# Designing a minibinder for a DUF4916 domain-containing protein

A phenylalanine sits between a proline and a glycine in a loop of our target, a DUF4916 domain-containing protein. Nearby strands carry both acidic and nonpolar side chains, and the binder is a small protein with three helices. All structures and binding effects here are model predictions, so experiments might show something different.

Target sequence: MSLLPAPLYEQIEKSIPIACVDFVPLRRTSTIEVGLIERESPFGVVWCHLGGRILRGETVAQALRRHAVDTLDVELDLPADPQPDYVYQWFPPAVAPNDGTPHGDDPRKQAIGLSFIVEMVGEPRPRNEALGFDYFALDSLPQPLWPGTEYLVRTMLERRRGASADATGR

Starting binder: VSDADLTALELYYDAHKAELREELGREPTIEEMRALAKAINARAGTDPEYQAAKAEVERQYGRRR

Backbone model:
Amino acid sequence: MSLLPAPLYEQIEKSIPIACVDFVPLRRTSTIEVGLIERESPFGVVWCHLGGRILRGETVAQALRRHAVDTLDVELDLPADPQPDYVYQWFPPAVAPNDGTPHGDDPRKQAIGLSFIVEMVGEPRPRNEALGFDYFALDSLPQPLWPGTEYLVRTMLERRRGASADATGR
Amino acid sequence: VSDADLTALELYYDAHKAELREELGREPTIEEMRALAKAINARAGTDPEYQAAKAEVERQYGRRR
């Protein structure tokens, strides 16, 4: 299941929502830090979460691992059937909701992002779309940032804390 | 992806990548691309062409918010 020819994929992107995985690694120092990549984008060169489309024939775990290898040359420590911390929606302006639904911006496609906090194994080596990689404290996120990435990161962390508190505070 | 689908900021970066490619006579390495991006971002606040491209993106995409 390789990539489709570019003209066909471009037509598909304009026609239907695309399933994607999105993810950020965490590091704990004196505070919680999130890992982000620097990349070219419709908004200039920005800092962004990792991820991309799921290819036909991939499981969610396989897509996560492929993007981690392709972008940072790292492995991920994942459960066998990883479940997202948040499902986040991405829209081009022509079809974006105006009913208050939280969403990110993507002028190229509508996407449904299965979104994960992950644990990386190995030293990140930015490649392909990643021009750089670094960790950031939540109160010092870098600029410019892809529109929607900040909400995604904060929401995943909030939901994970809520889930952990439920499991421990019963 | 056609030029009609690219934003003004993507076109800005593509033009500078093309200049770098011409100067080098080859495709830039990832480290050369990082250096280009860093240089552009460092001067962005004083580059009128960059600011015009950014304003165009903000006008086109920021308005739906």

That phenylalanine is target F43. Every mutation is in the binder, and each mutant is made from and compared with the current lead, initially the starting design.

1. What happens with D5T + E10V, which removes acids from the opening loop and first helix? Neither has a known partner, because the starting design has no reliable placement on the target. Predicted affinity falls. The mutant's placement is also uncertain, so contacts cannot tell us why.

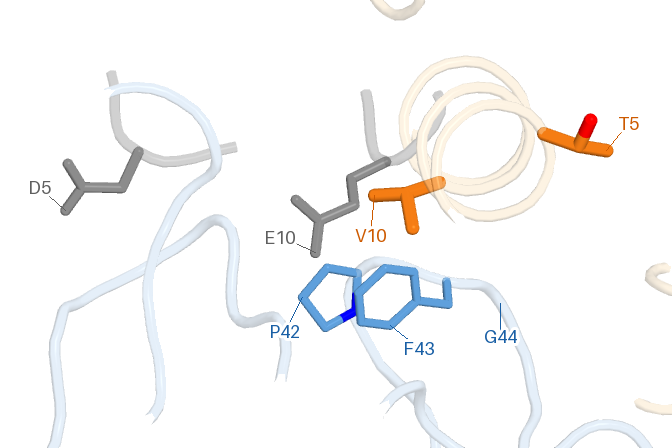
D5T + E10V near target P42, F43 and G44, with the old binder laid onto the new pose, old side chains gray, new ones orange and target residues blue. The close-ups each come from a single predicted structure, whose polar contacts are dashed; only those that persist from model to model count as bonds in the text.

2. How does L9H + R34M fare, making a first-helix leucine polar and a second-helix arginine neutral? It is a poorer predicted binder. With no trustworthy contacts before or after, we cannot assign the loss to either mutation.

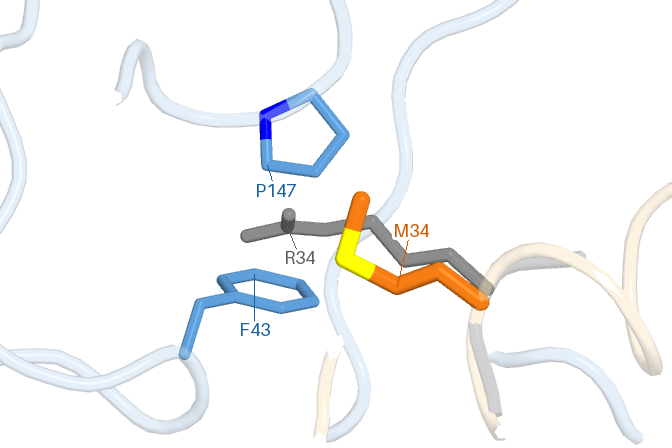
R34M with target F43 and P147, in the mutant's pose.

3. Suppose we remove one charge of each sign, from the first helix and the tail, with E10N + R65M? The mutant is inferior by the score, and its position is too doubtful to suggest a cause.

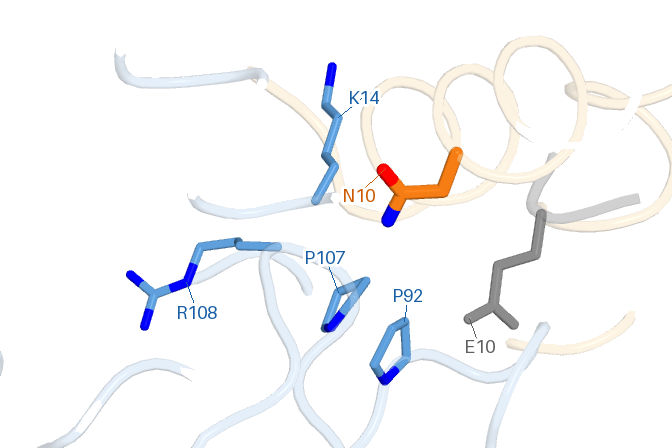
E10N with target K14, P92, P107 and R108, in the mutant's pose.

4. What does T7V do, exchanging a hydroxyl for a methyl in the opening loop? Predicted affinity drops. Since the shape hardly changes, the hydroxyl may be useful, although neither structure is dependable enough to identify a partner.

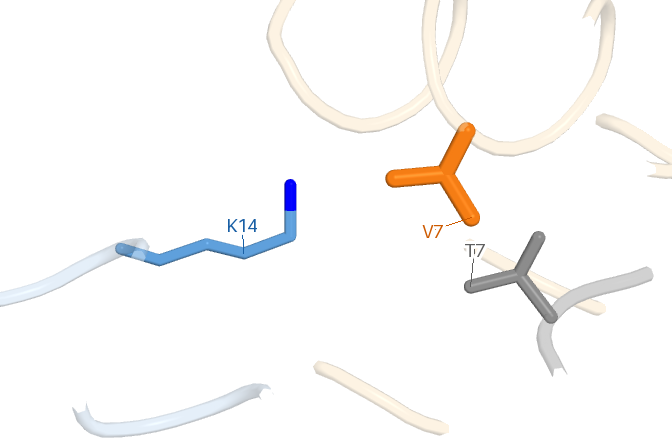
T7V with target K14, in the mutant's pose.

5. And if the first and third helices become more hydrophobic through E10L + Y61F? We get a poorer predicted binder. A carboxylate and a hydroxyl disappear together, and no credible pose shows which matters.

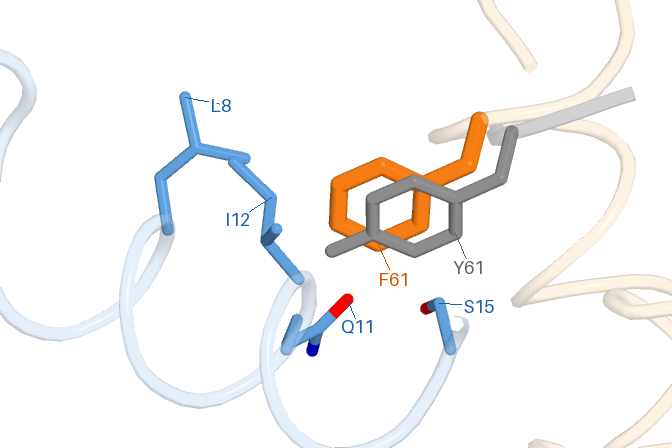
Y61F with target L8, Q11, I12 and S15, in the mutant's pose.

6. What about the two ends of the chain, where V1L + R65M enlarges one residue and neutralizes the other? By the score, this mutant is inferior. Its docking remains unresolved, leaving the result unexplained.

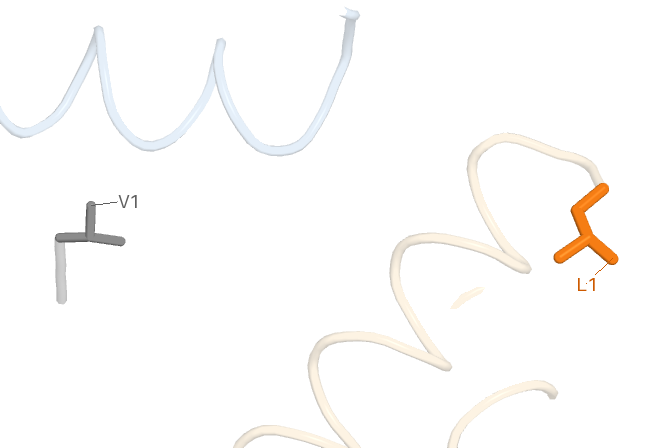
V1L in the mutant's pose, with no target residue close enough to draw.

7. How does the first helix respond to L9Q alone? Predicted affinity falls, still without a settled pose. Both polar replacements, histidine and glutamine, occur in poorer mutants, which suggests a preference for a nonpolar side chain here.

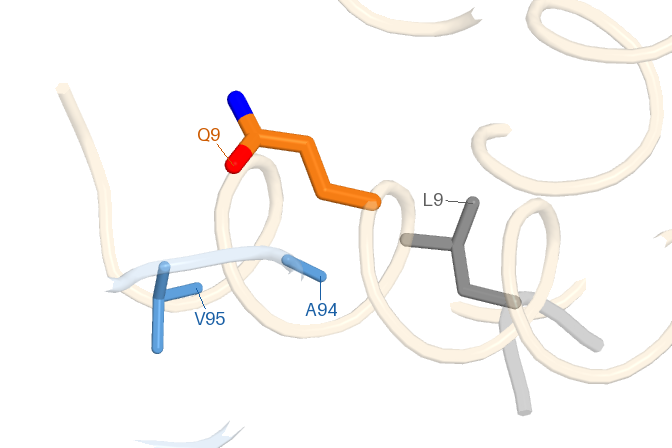
L9Q with target A94 and V95, in the mutant's pose.

8. What follows from V1R + D5N, which makes the opening loop more positive? This is a better predicted binder and becomes the current lead, with a pose we can now interpret. Binder R1 finds no lasting partner, and N5 only grazes target K14. These contacts do not explain the gain, and neither mutation can take sole credit.

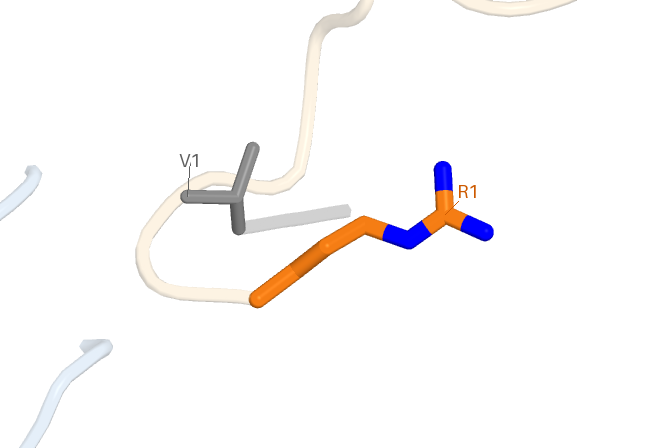
V1R in the mutant's pose, with no target residue close enough to draw.

9. Binder Y13, in the first helix, rests against target V45, so what should we expect from Y13I? Predicted affinity falls sharply, and the binder no longer docks convincingly. In this sequence, the interface seems to depend on the contact made by the larger ring.

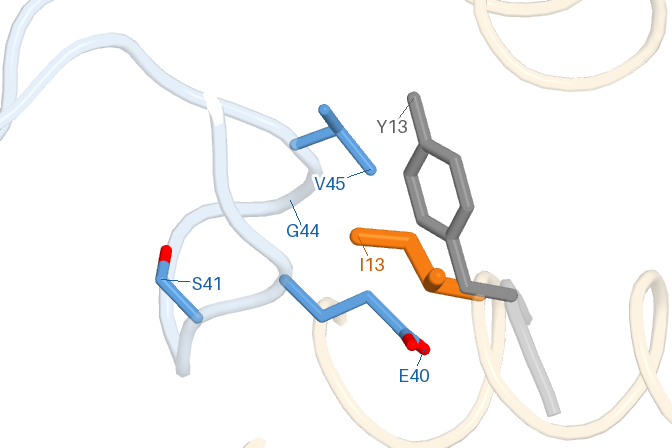
Y13I laid onto the earlier pose, with target E40, S41, G44 and V45.

10. What about Y13I + D14K, which replaces both that ring and a neighboring aspartate lying near the like charge of target E40? The mutant is far inferior by the score and has no reliable pose. Lysine could in principle relieve the repulsion, but it does not rescue Y13I here.

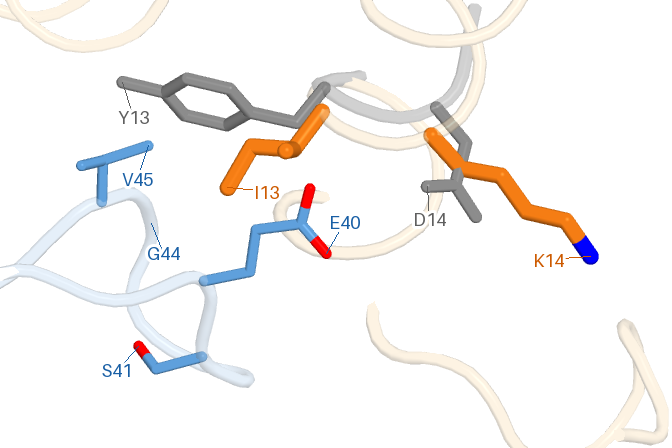
Y13I + D14K with target E40, S41, G44 and V45.

11. Binder K17, in the first helix, forms a salt bridge with target E40, while M33, in the second, brushes target E40 and L131. Where does K17G + M33Q take us? To a much poorer predicted binder, with uncertain placement. Losing the bridge is a plausible cause, and glycine may loosen the helix, but the two mutations are not tested separately.

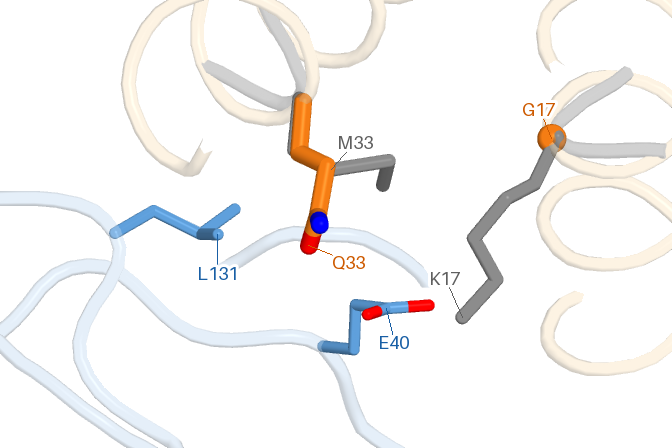
K17G + M33Q laid onto the earlier pose, with target E40 and L131.

12. What of M33R + Q60I, which changes the same methionine and a third-helix glutamine that skims target P93? Predicted affinity rises, and both mutations enter the current lead. Binder R33 forms a salt bridge with target E40 and lies against L131, while I60 still only skims target P93. Elsewhere, binder K17 gains packing against target E40, K38 pairs with target E38, and R63 hydrogen-bonds to the backbone of target H103. Arginine probably suits this spot because it offers a charged tip to the acid and a hydrocarbon stem to the leucine.

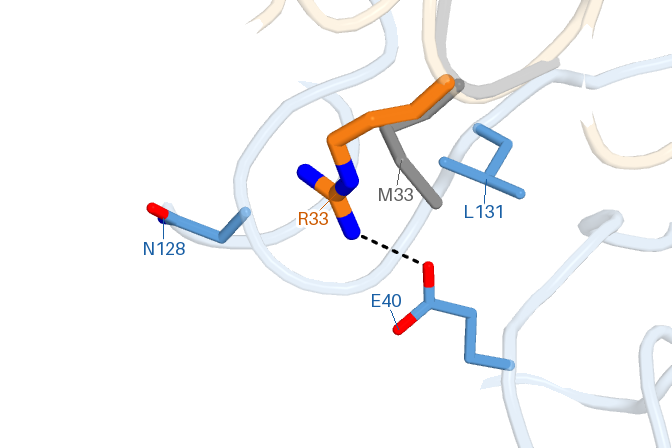
M33R with target E40, N128 and L131.

13. What if R33M returns that partner of target E40 and L131 to methionine, while I60 stays? The result is far inferior by the score, and the pose becomes unreliable. This isolates position 33, indicating that the previous gain needs the arginine and that Q60I alone cannot supply it.

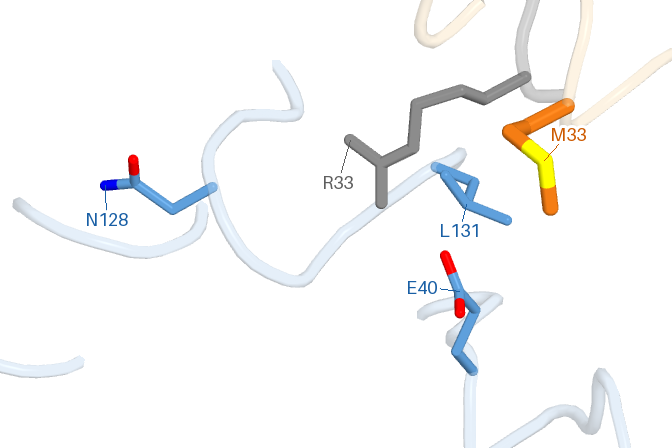
R33M with target E40, N128 and L131.

14. In the current lead, binder Y13 lies against target G44 and V45. What does Y13I do here? It gives a better predicted binder and is carried forward. I13 settles against target E40 and G44. Binder E10 gains a salt bridge to target R108, I60 closes onto target P93, and Y61 meets target F43, although R63 loses its contacts with target H103. The same mutation was very costly before M33R + Q60I. Perhaps, once R33 anchors the binder, a smaller side chain lets it sit more snugly around the loop.

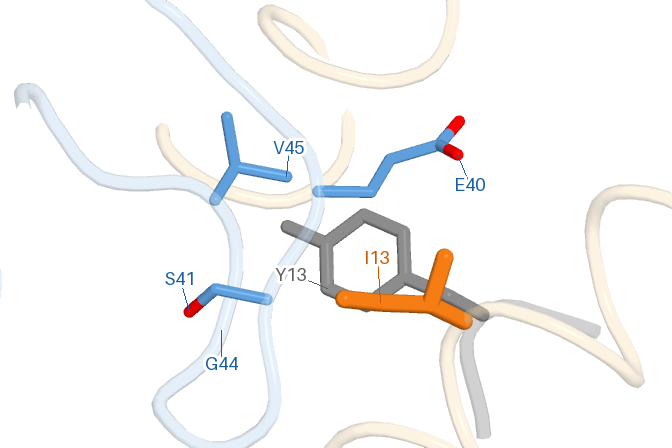
Y13I with target E40, S41, G44 and V45.

15. Binder R33 now engages target E40, L131 and the backbone of N128, while binder Y61 contacts target F43, P93, D105 and P107. How does R33L + Y61K compare? Predicted affinity falls steeply, and no dependable pose remains. Leucine cannot make arginine's polar bonds, and lysine lacks tyrosine's broad ring, so either loss could be responsible.

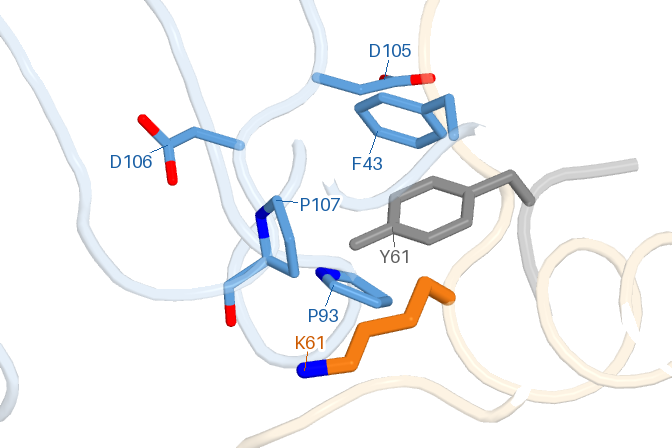
Y61K laid onto the earlier pose, with target F43, P93, D105, D106 and P107.

16. What comes of I13H + K17N, given that I13 touches target E40 and G44, and K17 holds a salt bridge to E40? The mutant is a poorer predicted binder. H13 shifts to target V45, and N17 makes a hydrogen bond to target E40. Binder E10 loses its bridge to target R108, and I60 and Y61 lose their packing against target P93 and D105, respectively. A weaker electrostatic pairing and a shifted fit may both contribute.

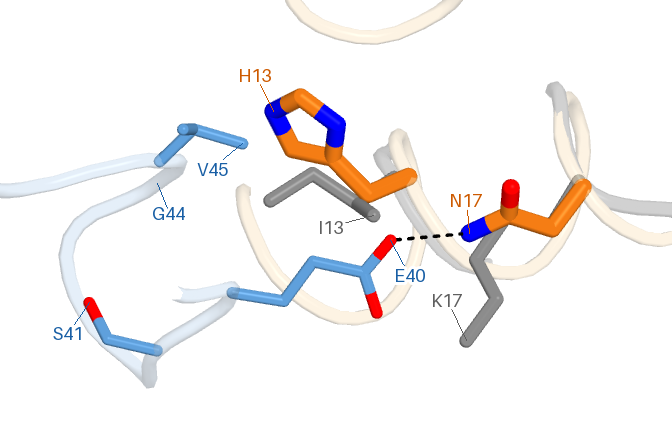
I13H + K17N with target E40, S41, G44 and V45.

The best design is therefore mutant 14, carrying V1R + D5N + Y13I + M33R + Q60I. It is a far better predicted binder than the start, and its interface is modelled with confidence.

Final binder: RSDANLTALELYIDAHKAELREELGREPTIEERRALAKAINARAGTDPEYQAAKAEVERIYGRRR

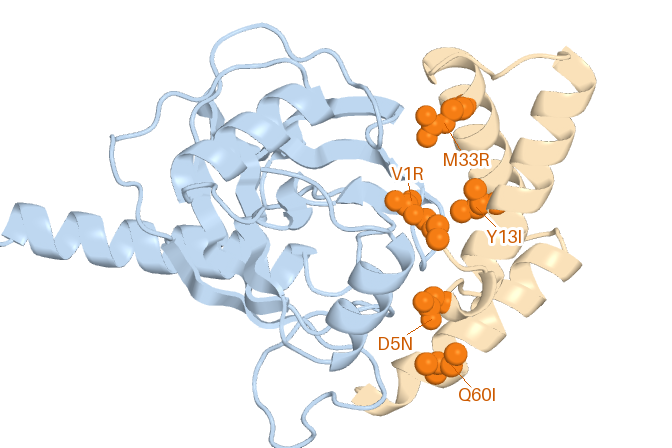
The final complex, with the target pale blue, the binder pale orange and side chains that differ from the start as orange spheres.

So what does this target want? The predictions favor positive side chains facing its acids: binder K17 and R33 at target E40, R34 and K38 at target E38, and R64 at target D105. The evidence is clearest for arginine at position 33, which also reaches target L131 and the backbone of N128.

Around target F43, they favor nonpolar packing from binder L9, V57 and aromatic Y61, with I60 against target P93 and I13 against target E40 and G44. Polar contacts border this patch: binder T7 and N41 hydrogen-bond to the backbones of target P42 and V45, respectively, and binder E10 pairs with target R108. Several of these roles rest on the final model alone.

The predictions argue against uncharged residues at binder positions 17 and 33, polar ones at 9, and valine at 7. Replacing E10 or Y61 also looks risky, although these, like K17, change only in paired mutations. At position 13, they favor isoleucine only with R33 and I60 already in place.